Antibody substitutions against a Pirellulaceae thioesterase domain-containing protein

A glutamate on an exposed strand marks the site on our target, a thioesterase domain-containing protein from Pirellulaceae. Every structure here is a prediction, and every verdict on binding comes from scoring a modelled interface, with nothing measured.

Target sequence: MAAIYEHEISVAQADIDMQGHVNNLVYLRWMQDAAVAHSVAENWGKRRYDELGCGWVVRAHAIEYLSPAFAGEELVVRTWLSDYFTASVLRQYEICRVDDGKKLAKAETKWVLIDMIKRTPRRIPDEILAAFQLAPRGEASV

Starting antibody Fv: VH: QVQLVQSGAEVKKPGSSVKVSCKASGGTFTNNHIHWVRQAPGQGLEWIGRINPEFGRTNYNQKFKGRATITADKSTSTAYMELSSLRSEDTAVYYCARGEDGLGKLLAYWGQGTLVTVSS VL: QIQLTQSPSSLSASVGDRVTITCSASSSVSEVYWYQQKPGKAPKAWIYYTSNLESGVPSRFSGSGSGTDYTLTISSLQPEDFATYYCQQHRYFLWTFGGGTKVEIK

Predicted starting complex, target first:
Amino acid sequence: MAAIYEHEISVAQADIDMQGHVNNLVYLRWMQDAAVAHSVAENWGKRRYDELGCGWVVRAHAIEYLSPAFAGEELVVRTWLSDYFTASVLRQYEICRVDDGKKLAKAETKWVLIDMIKRTPRRIPDEILAAFQLAPRGEASV
Amino acid sequence: QVQLVQSGAEVKKPGSSVKVSCKASGGTFTNNHIHWVRQAPGQGLEWIGRINPEFGRTNYNQKFKGRATITADKSTSTAYMELSSLRSEDTAVYYCARGEDGLGKLLAYWGQGTLVTVSS
Amino acid sequence: QIQLTQSPSSLSASVGDRVTITCSASSSVSEVYWYQQKPGKAPKAWIYYTSNLESGVPSRFSGSGSGTDYTLTISSLQPEDFATYYCQQHRYFLWTFGGGTKVEIK
């Protein structure tokens, strides 16, 4: 199991704002899509979370925009878990352009596991933690 | 439902070119890539390339670079694959294929296939 | 481009047998996708994200693996499973298929 998951993006025209580059909010959508894809690839999709009566919610994002992206470009989102706590994990992201390898953004999300009936944080089951390999913060391995 | 309908079978001489069409219906043409995949008689699947119909950006299998040209016409919702300098080993069924909107990495929809026969 | 090597290229097995097909990548990939093809037909999407069954795929099918090594398993082979199975990957926006594994019923 590789710690780093790669999620491929083709930039759509709808992603572009009036200034001619990707809207900053679109990066957050790509980050969430990559996180979900990683979980599904590790066999932790919506159905398995529903069977446990739990779900992930975002507590916080931090994103640093380094260079713009443009319509029709092909990008990769590299994402991994860097830390876990009783009820939360830190997820890292690096968003890179394929053609020149340039890092366009780096980001971190704090995800909290919620009991869906009580709507309060709950302990992360060991089977979920075992599915994901950790890697250090700020590191993207190729 | 997305449907992909391809042009009819073709018989070609070595050294000539063939252009196969793939007309899409039942979805939004520009929301996913159109792929071209061929299968020689008794052989496996071979990816030729793909196109982003919105922007015309293509990716090709290195084996076909210089001979394959993939294009798309948004106004008719039709993708094309042209293969030049044909050889007998290019005899194959040529498929176009497309993913679901939102899950484009799995080719859920396939055309009926176009047999291209290259013979002297 | 990443090469996918499937093994075996063909096999014969009896109804009820457990069948395992392997797909090895020349370098690491994040997941693979599987297709079933019957003679004279276009391929059908079968398994996505390594282990997730398409709608209508019988539960006797499963997929697993990571990195360079992936498998498709049929727990109890049925006559309708006679087909050729292909793995596929898409890393670096360059798609490749495995060479295929033909499954024949004795």
């Amino acid at each position: 199991m590789a710690a780093i998951y790669e999620h491929e993006i083709s930039v759509a025209q709808a992603d572009i704002d009036m200034q001619g580059h990707v809207n900053n909010l679109v990066y957050l959508r790509w980050m969430q899509d990559a996180a979900v894809a990683h979980s599904v690839a590790e066999n932790w999709g919506k159905r398995r979370y529903d069977e446990l009566g739990c779900g992930w919610v975002v507590r916080a994002h931090a994103i640093e925009y380094l260079s713009p992206a443009f319509a029709g470009e092909e990008l990769v989102v590299r994402t991994w878990l860097s830390d876990y706590f009783t009820a939360s994990v830190l997820r890292q992201y690096e968003i890179c352009r394929v053609d020149d390898g340039k890092k366009l953004a780096k980001a971190e999300t704090k995800w909290v596991l919620i009991d869906m009936i009580k709507r309060t944080p709950r302990r992360i089951p060991d089977e979920i933690l075992a599915a994901f390999q950790l890697a250090p913060r700020g590191e993207a391995s190729v | 439902q997305v449907q992909l309908v391809q042009s009819g079978a073709e018989v070609k001489k070595p050294g000539s070119s063939v252009k196969v069409s793939c007309k899409a219906s039942g979805g939004t043409f520009t929301n996913n890539h159109i792929h071209w995949v061929r299968q020689a008689p008794g052989q496996g699947l071979e990816w030729i390339g793909r196109i982003n119909p919105e922007f015309g950006r293509t990716n090709y299998n290195q084996k076909f670079k210089g001979r394959a040209t993939i294009t798309a016409d948004k106004s008719t919702s039709t993708a094309y694959m042209e293969l030049s300098s044909l050889r007998s080993e290019d005899t194959a069924v040529y498929y176009c294929a497309r993913g679901e909107d939102g899950l484009g990495k799995l080719l859920a929809y396939w055309g009926q296939g176009t047999l291209v026969t290259v013979s002297s | 481009q990443i090469q996918l090597t499937q093994s075996p290229s063909s096999l014969s097995a009896s109804v009820g047998d457990r069948v395992t097909i392997t797909c090895s990548a020349s370098s690491s990939v994040s997941e693979v996708y599987w297709y079933q093809q019957k003679p004279g037909k276009a391929p059908k999407a079968w398994i996505y994200y390594t282990s997730n069954l398409e709608s209508g795929v019988p539960s006797r099918f499963s997929g697993s693996g990571s990195g360079t090594d992936y498998t498709l398993t049929i727990s109890s082979l049925q006559p309708e499973d006679f087909a050729t199975y292909y793995c596929q990957q898409h890393r670096y926006f360059l798609w490749t298929f495995g060479g295929g594994t033909k499954v024949e019923i004795k």

Binder residues carry H: for the heavy chain or L: for the light, and target residues have no prefix. Numbering is sequential along each chain, following no antibody scheme. Our glutamate is E74, which initially meets H:R50, H:R57, H:N59 and L:F93. Each round modifies the incumbent, the best design so far, and is judged against it.

1. Problem: What does L:S30->I/L:E31->F do in CDR-L1? Solution: It is predicted to impair binding severely, so the starting design stays. Both original residues rest against Y5, and L:E31 also hydrogen-bonds to it. The variant has no reliable pose. Its bulkier side chains may crowd the tyrosine, but neither can be blamed alone.

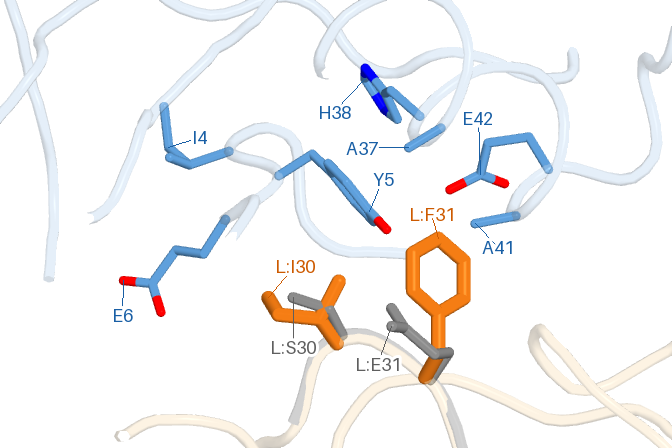
L:S30->I/L:E31->F is laid onto the incumbent's pose near Y5, E6 and A41, with old side chains gray, new ones orange and target residues blue. In every panel, a dashed line is a polar contact in that particular model; the description keeps to bonds found in a majority of the models.

2. Problem: How does L:E31->D/L:R91->Y fare? Solution: It is far inferior by the score and is dropped. In the incumbent, L:R91 of CDR-L3 forms a salt bridge with E6, which neutral tyrosine cannot reproduce. Aspartate keeps the charge of L:E31 but has less reach toward Y5. Either change could explain why the variant cannot be placed with confidence.

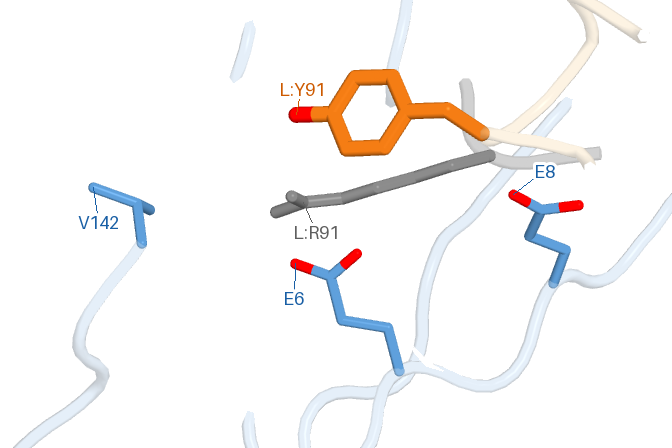
L:R91->Y is overlaid on the incumbent's pose beside E6, E8 and V142.

3. Problem: Should H:K105->P/L:R91->L help or hurt? Solution: It is expected to hurt badly, and the incumbent stands. H:K105 in CDR-H3 only grazes H7 and E8, while L:R91 pairs with E6. No dependable complex emerges. Removing positive charge beside these glutamates is a plausible cause, though proline could also distort the heavy-chain loop.

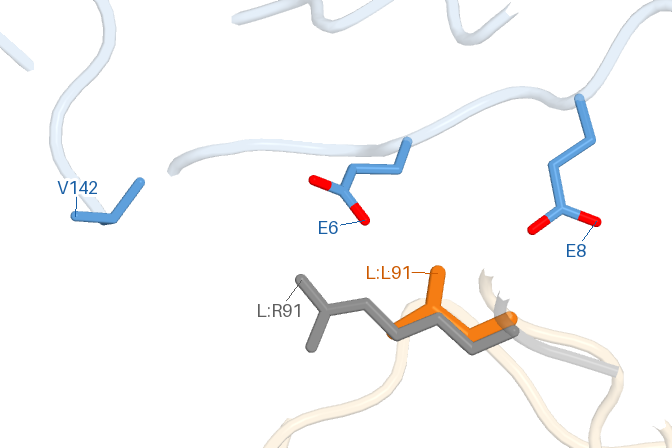
L:R91->L is shown with E6, E8 and V142.

4. Problem: What follows from H:E54->W/L:F93->V? Solution: Predicted binding is greatly impaired, and neither substitution is kept. H:E54 in CDR-H2 just brushes Q13, whereas the ring of L:F93 in CDR-L3 lies against E8, E74 and V98. Valine is probably too short to span that surface. With the new pose uncertain, interference from the large tryptophan also remains possible.

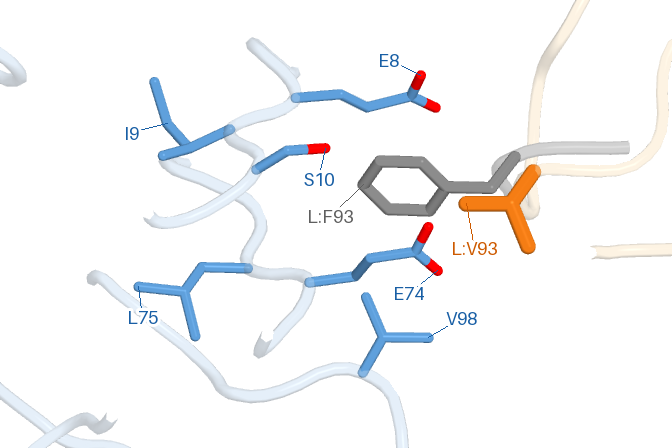
L:F93->V is superimposed on the incumbent's pose among E8, E74 and V98.

5. Problem: Where does L:H90->S/L:Y92->N rank? Solution: The score puts it far below the incumbent, which stays. Both CDR-L3 residues originally hydrogen-bond to E8, with L:Y92 making a backbone bond. Serine may fall short of the glutamate, and asparagine, though capable of the same backbone bond, may support the loop differently. These are inferences, since the variant's placement is unresolved.

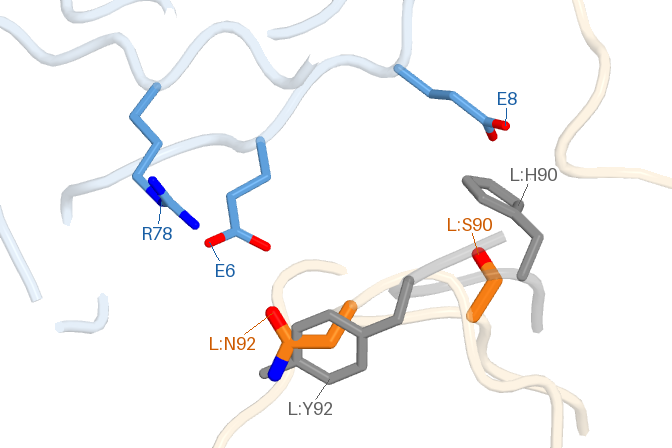
L:H90->S/L:Y92->N appears with E6, E8 and R78.

6. Problem: What should we expect of L:E31->V/L:R91->F? Solution: This pair is expected to hurt a great deal and is set aside. Valine cannot make the side-chain hydrogen bond to Y5, phenylalanine cannot make the salt bridge to E6, and no convincing pose remains. Tyrosine, leucine and phenylalanine have now each replaced L:R91 in a much inferior variant. That suggests its charge matters, although it never changes alone.

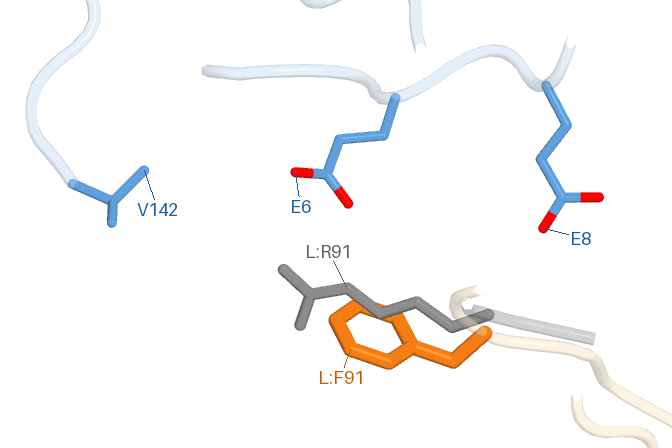
L:R91->F is drawn alongside E6, E8 and V142.

7. Problem: How does H:R57->S/L:N52->D compare? Solution: It is predicted to impair binding sharply, leaving the incumbent in place. H:R57 in CDR-H2 lies along E74 and forms salt bridges with it and D99, while L:N52 in CDR-L2 merely skims V40 and N43. The variant docks uncertainly. Serine's lack of length and charge is the likelier cause, though an added carboxylate may also suit this acidic site poorly.

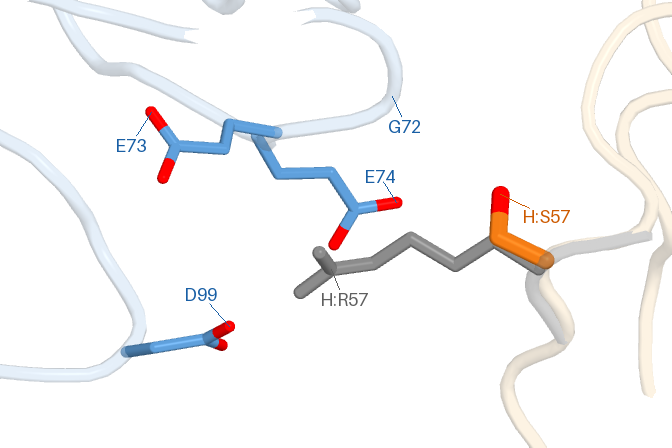
H:R57->S is laid onto the incumbent's pose near G72, E74 and D99.

8. Problem: What happens with H:R50->Q/H:R57->G? Solution: By the score it is much inferior, and it is discarded. Both CDR-H2 arginines pair with E74 in the incumbent, and H:R57 also reaches D99. The substitutions remove both charges, and glycine may loosen the loop. Without a trustworthy pose or separate substitutions, this round cannot tell us how much each arginine contributes.

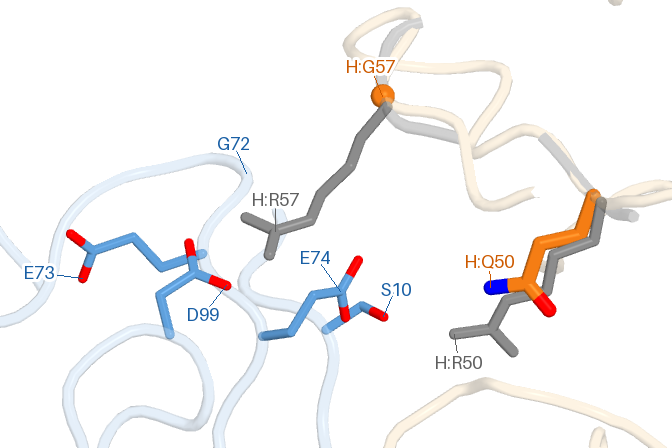
H:R50->Q/H:R57->G is shown with S10, E74 and D99.

9. Problem: Which way does L:S51->N/L:F93->V move the design? Solution: A large impairment of binding is predicted, so nothing carries forward. L:S51 in CDR-L2 hardly reaches N43, while L:F93 covers E8, E74 and V98. As in round 4, no clear binding mode appears. The shared valine substitution points toward loss of the aromatic ring, without proving it responsible.

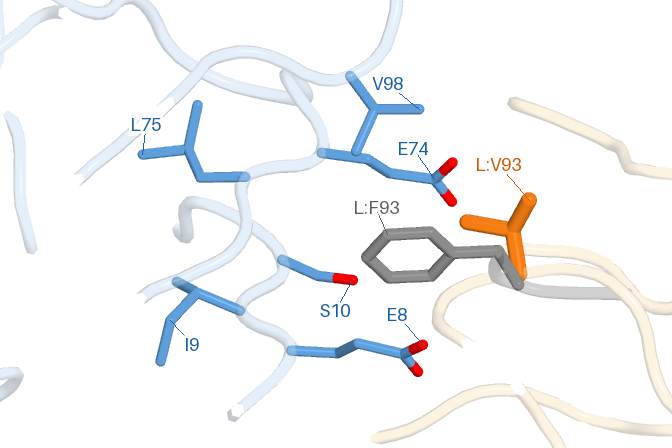
L:F93->V is placed on the incumbent's pose beside E8, I9, E74 and V98.

10. Problem: What is the effect of H:N52->L/L:E31->V? Solution: It is predicted to improve binding and becomes the incumbent. H:L52 in CDR-H2 touches S10 as lightly as the asparagine does. L:V31 gives up the glutamate's hydrogen bond and packing with Y5 and settles against A41 on a target helix. A small nonpolar side chain suits alanine, and shedding negative charge may help near an acidic surface, but the credit belongs to the pair. Since valine is acceptable here, L:R91->F looks more responsible for round 6.

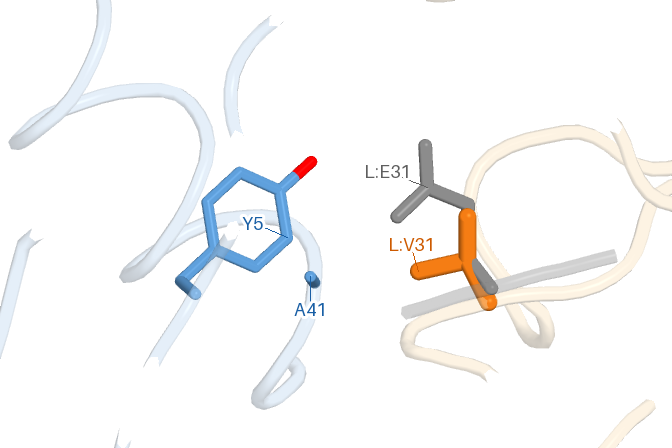
L:E31->V appears with Y5 and A41.

11. Problem: How does H:H33->L/H:F55->Q perform? Solution: It is expected to hurt severely, and the round 10 design stays. There, H:H33 in CDR-H1 hydrogen-bonds to S10, and H:F55 in CDR-H2 sits against A12, Q13, A71 and G72. Leucine has no polar group for that bond, and glutamine offers no broad ring for a patch of mostly small residues. Either loss might account for the lack of a reliable pose.

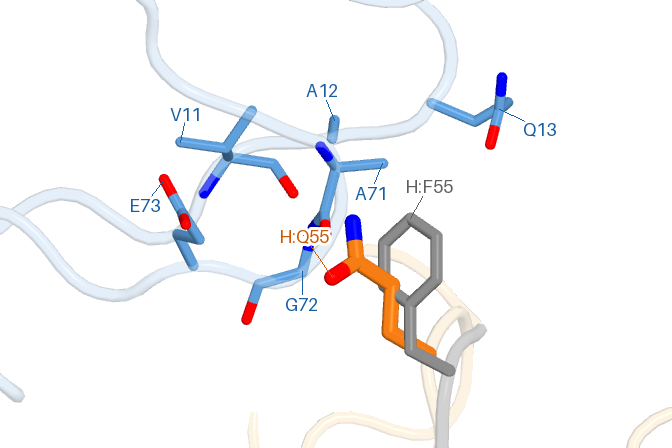
H:F55->Q is overlaid on the incumbent's pose among A12, Q13, A71 and G72.

12. Problem: What do we get from H:R50->Q/L:S51->Q? Solution: The variant is far superior by the score and takes over as incumbent. H:Q50 loses the salt bridge to E74 and keeps only a glancing contact. Where serine scarcely meets N43, the longer L:Q51 lies against it and hydrogen-bonds to the backbone of A41. Elsewhere, L:V31 now meets Y5, and L:Y92 gains hydrogen bonds to E6 and R78. These light-chain contacts plausibly drive the gain, although neither substitution is isolated. H:R50 is evidently dispensable here, which shifts suspicion for round 8 toward H:R57->G.

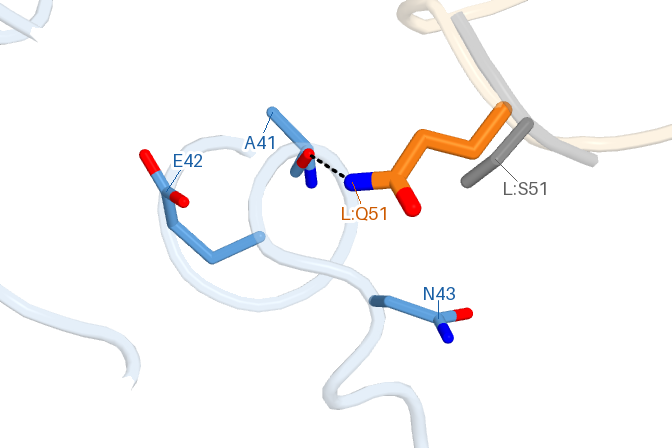
L:S51->Q is drawn with A41, E42 and N43.

13. Problem: Does H:E54->M/H:R57->G help or hurt? Solution: It is expected to hurt greatly and is not retained. In the incumbent, H:E54 hydrogen-bonds to the backbone of Q13, and H:R57 bonds to the backbone of G72 besides engaging E74 and D99. Methionine and glycine cannot supply those polar side-chain interactions, which may be why the variant finds no settled position.

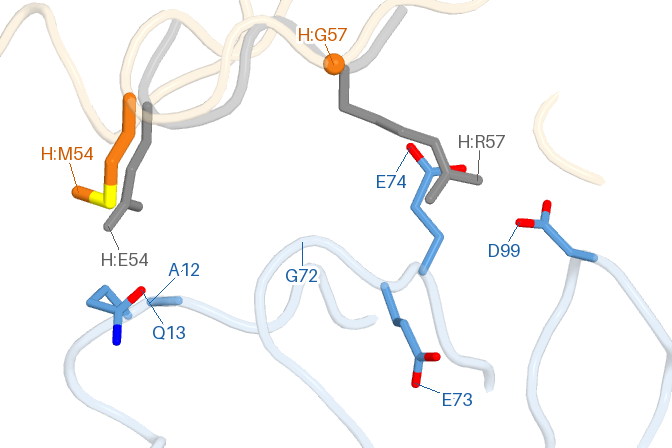
H:E54->M/H:R57->G is superimposed on the incumbent's pose near Q13, G72, E74 and D99.

14. Problem: Where does H:L52->V/L:N52->L leave us? Solution: It is inferior by the score, so the incumbent holds. H:V52 loses the faint touch on S10 and has no steady partner, while L:L52 turns a marginal contact with V40 into packing. H:H33 gains a hydrogen bond to S10 and L:F93 picks up I9, but L:Y92 loses its hydrogen bonds to E6 and R78. Those losses may outweigh the gains, so a substitution is best judged across the whole interface.

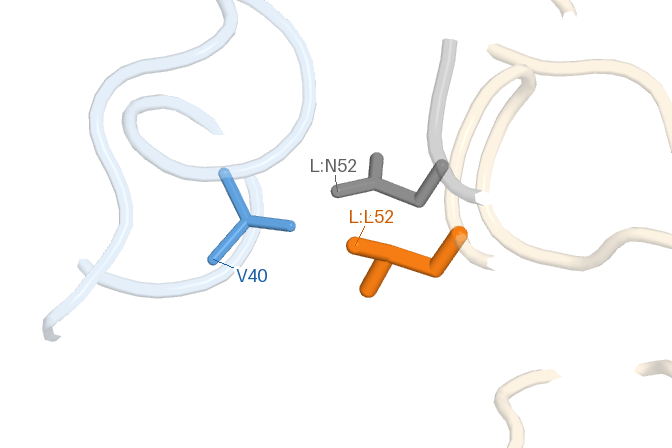
L:N52->L is shown beside V40.

15. Problem: What comes of H:R57->Y/L:N52->L? Solution: It is predicted to impair binding heavily and is dropped. L:N52 only brushes V40, whereas H:R57 engages G72, E74 and D99, and the variant cannot be positioned reliably. Tyrosine offers bulk and a hydroxyl but no positive charge. The same light-chain leucine accompanies a smaller setback in round 14, so losing the arginine is probably the larger cost.

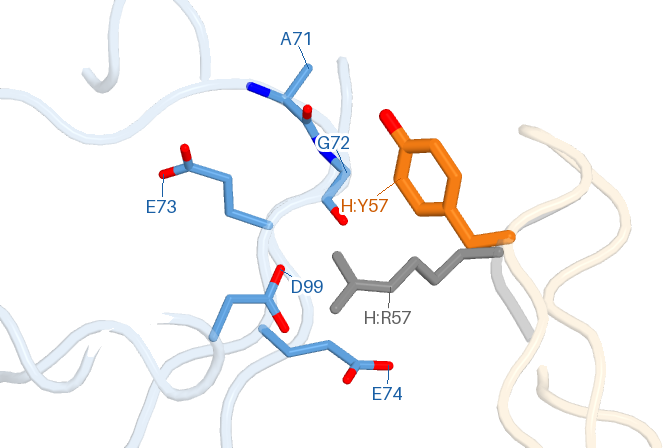
H:R57->Y is laid onto the incumbent's pose beside G72, E74 and D99.

The best design is that of round 12, which carries H:R50->Q/H:N52->L/L:E31->V/L:S51->Q. It is far superior to the start by the score, and its interface is predicted with confidence.

Final sequence: VH: QVQLVQSGAEVKKPGSSVKVSCKASGGTFTNNHIHWVRQAPGQGLEWIGQILPEFGRTNYNQKFKGRATITADKSTSTAYMELSSLRSEDTAVYYCARGEDGLGKLLAYWGQGTLVTVSS VL: QIQLTQSPSSLSASVGDRVTITCSASSSVSVVYWYQQKPGKAPKAWIYYTQNLESGVPSRFSGSGSGTDYTLTISSLQPEDFATYYCQQHRYFLWTFGGGTKVEIK

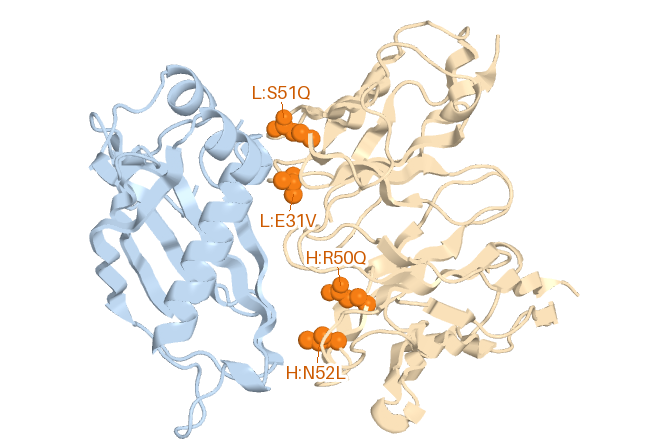
The whole final complex shows the target in pale blue, the binder in pale orange and the side chains that differ from the start as orange spheres.

What, then, does this target want? The predictions favor well-placed positive charge: H:R57 against E74 and D99, and L:R91 against E6. They also favor aromatic rings, with H:F55 over A12, Q13, A71 and G72, L:F93 across E8, E74 and V98, and L:Y92 resting on V98 while bonding to E6, E8 and R78. Polar side chains complete the network, linking H:N59 to E74, L:H90 to E8 and H:E54 to the backbone of Q13.

Toward the helix and amino terminus, the favored design has a long, neutral hydrogen-bonding residue, L:Q51, by A41 and N43, and compact L:S30 and L:V31 by Y5. Not every salt bridge is needed, since glutamine serves in place of H:R50. Because all substitutions come in pairs, individual preferences remain inferences. The predictions argue most consistently against removing the charge of H:R57 or L:R91, or shrinking L:F93 to valine.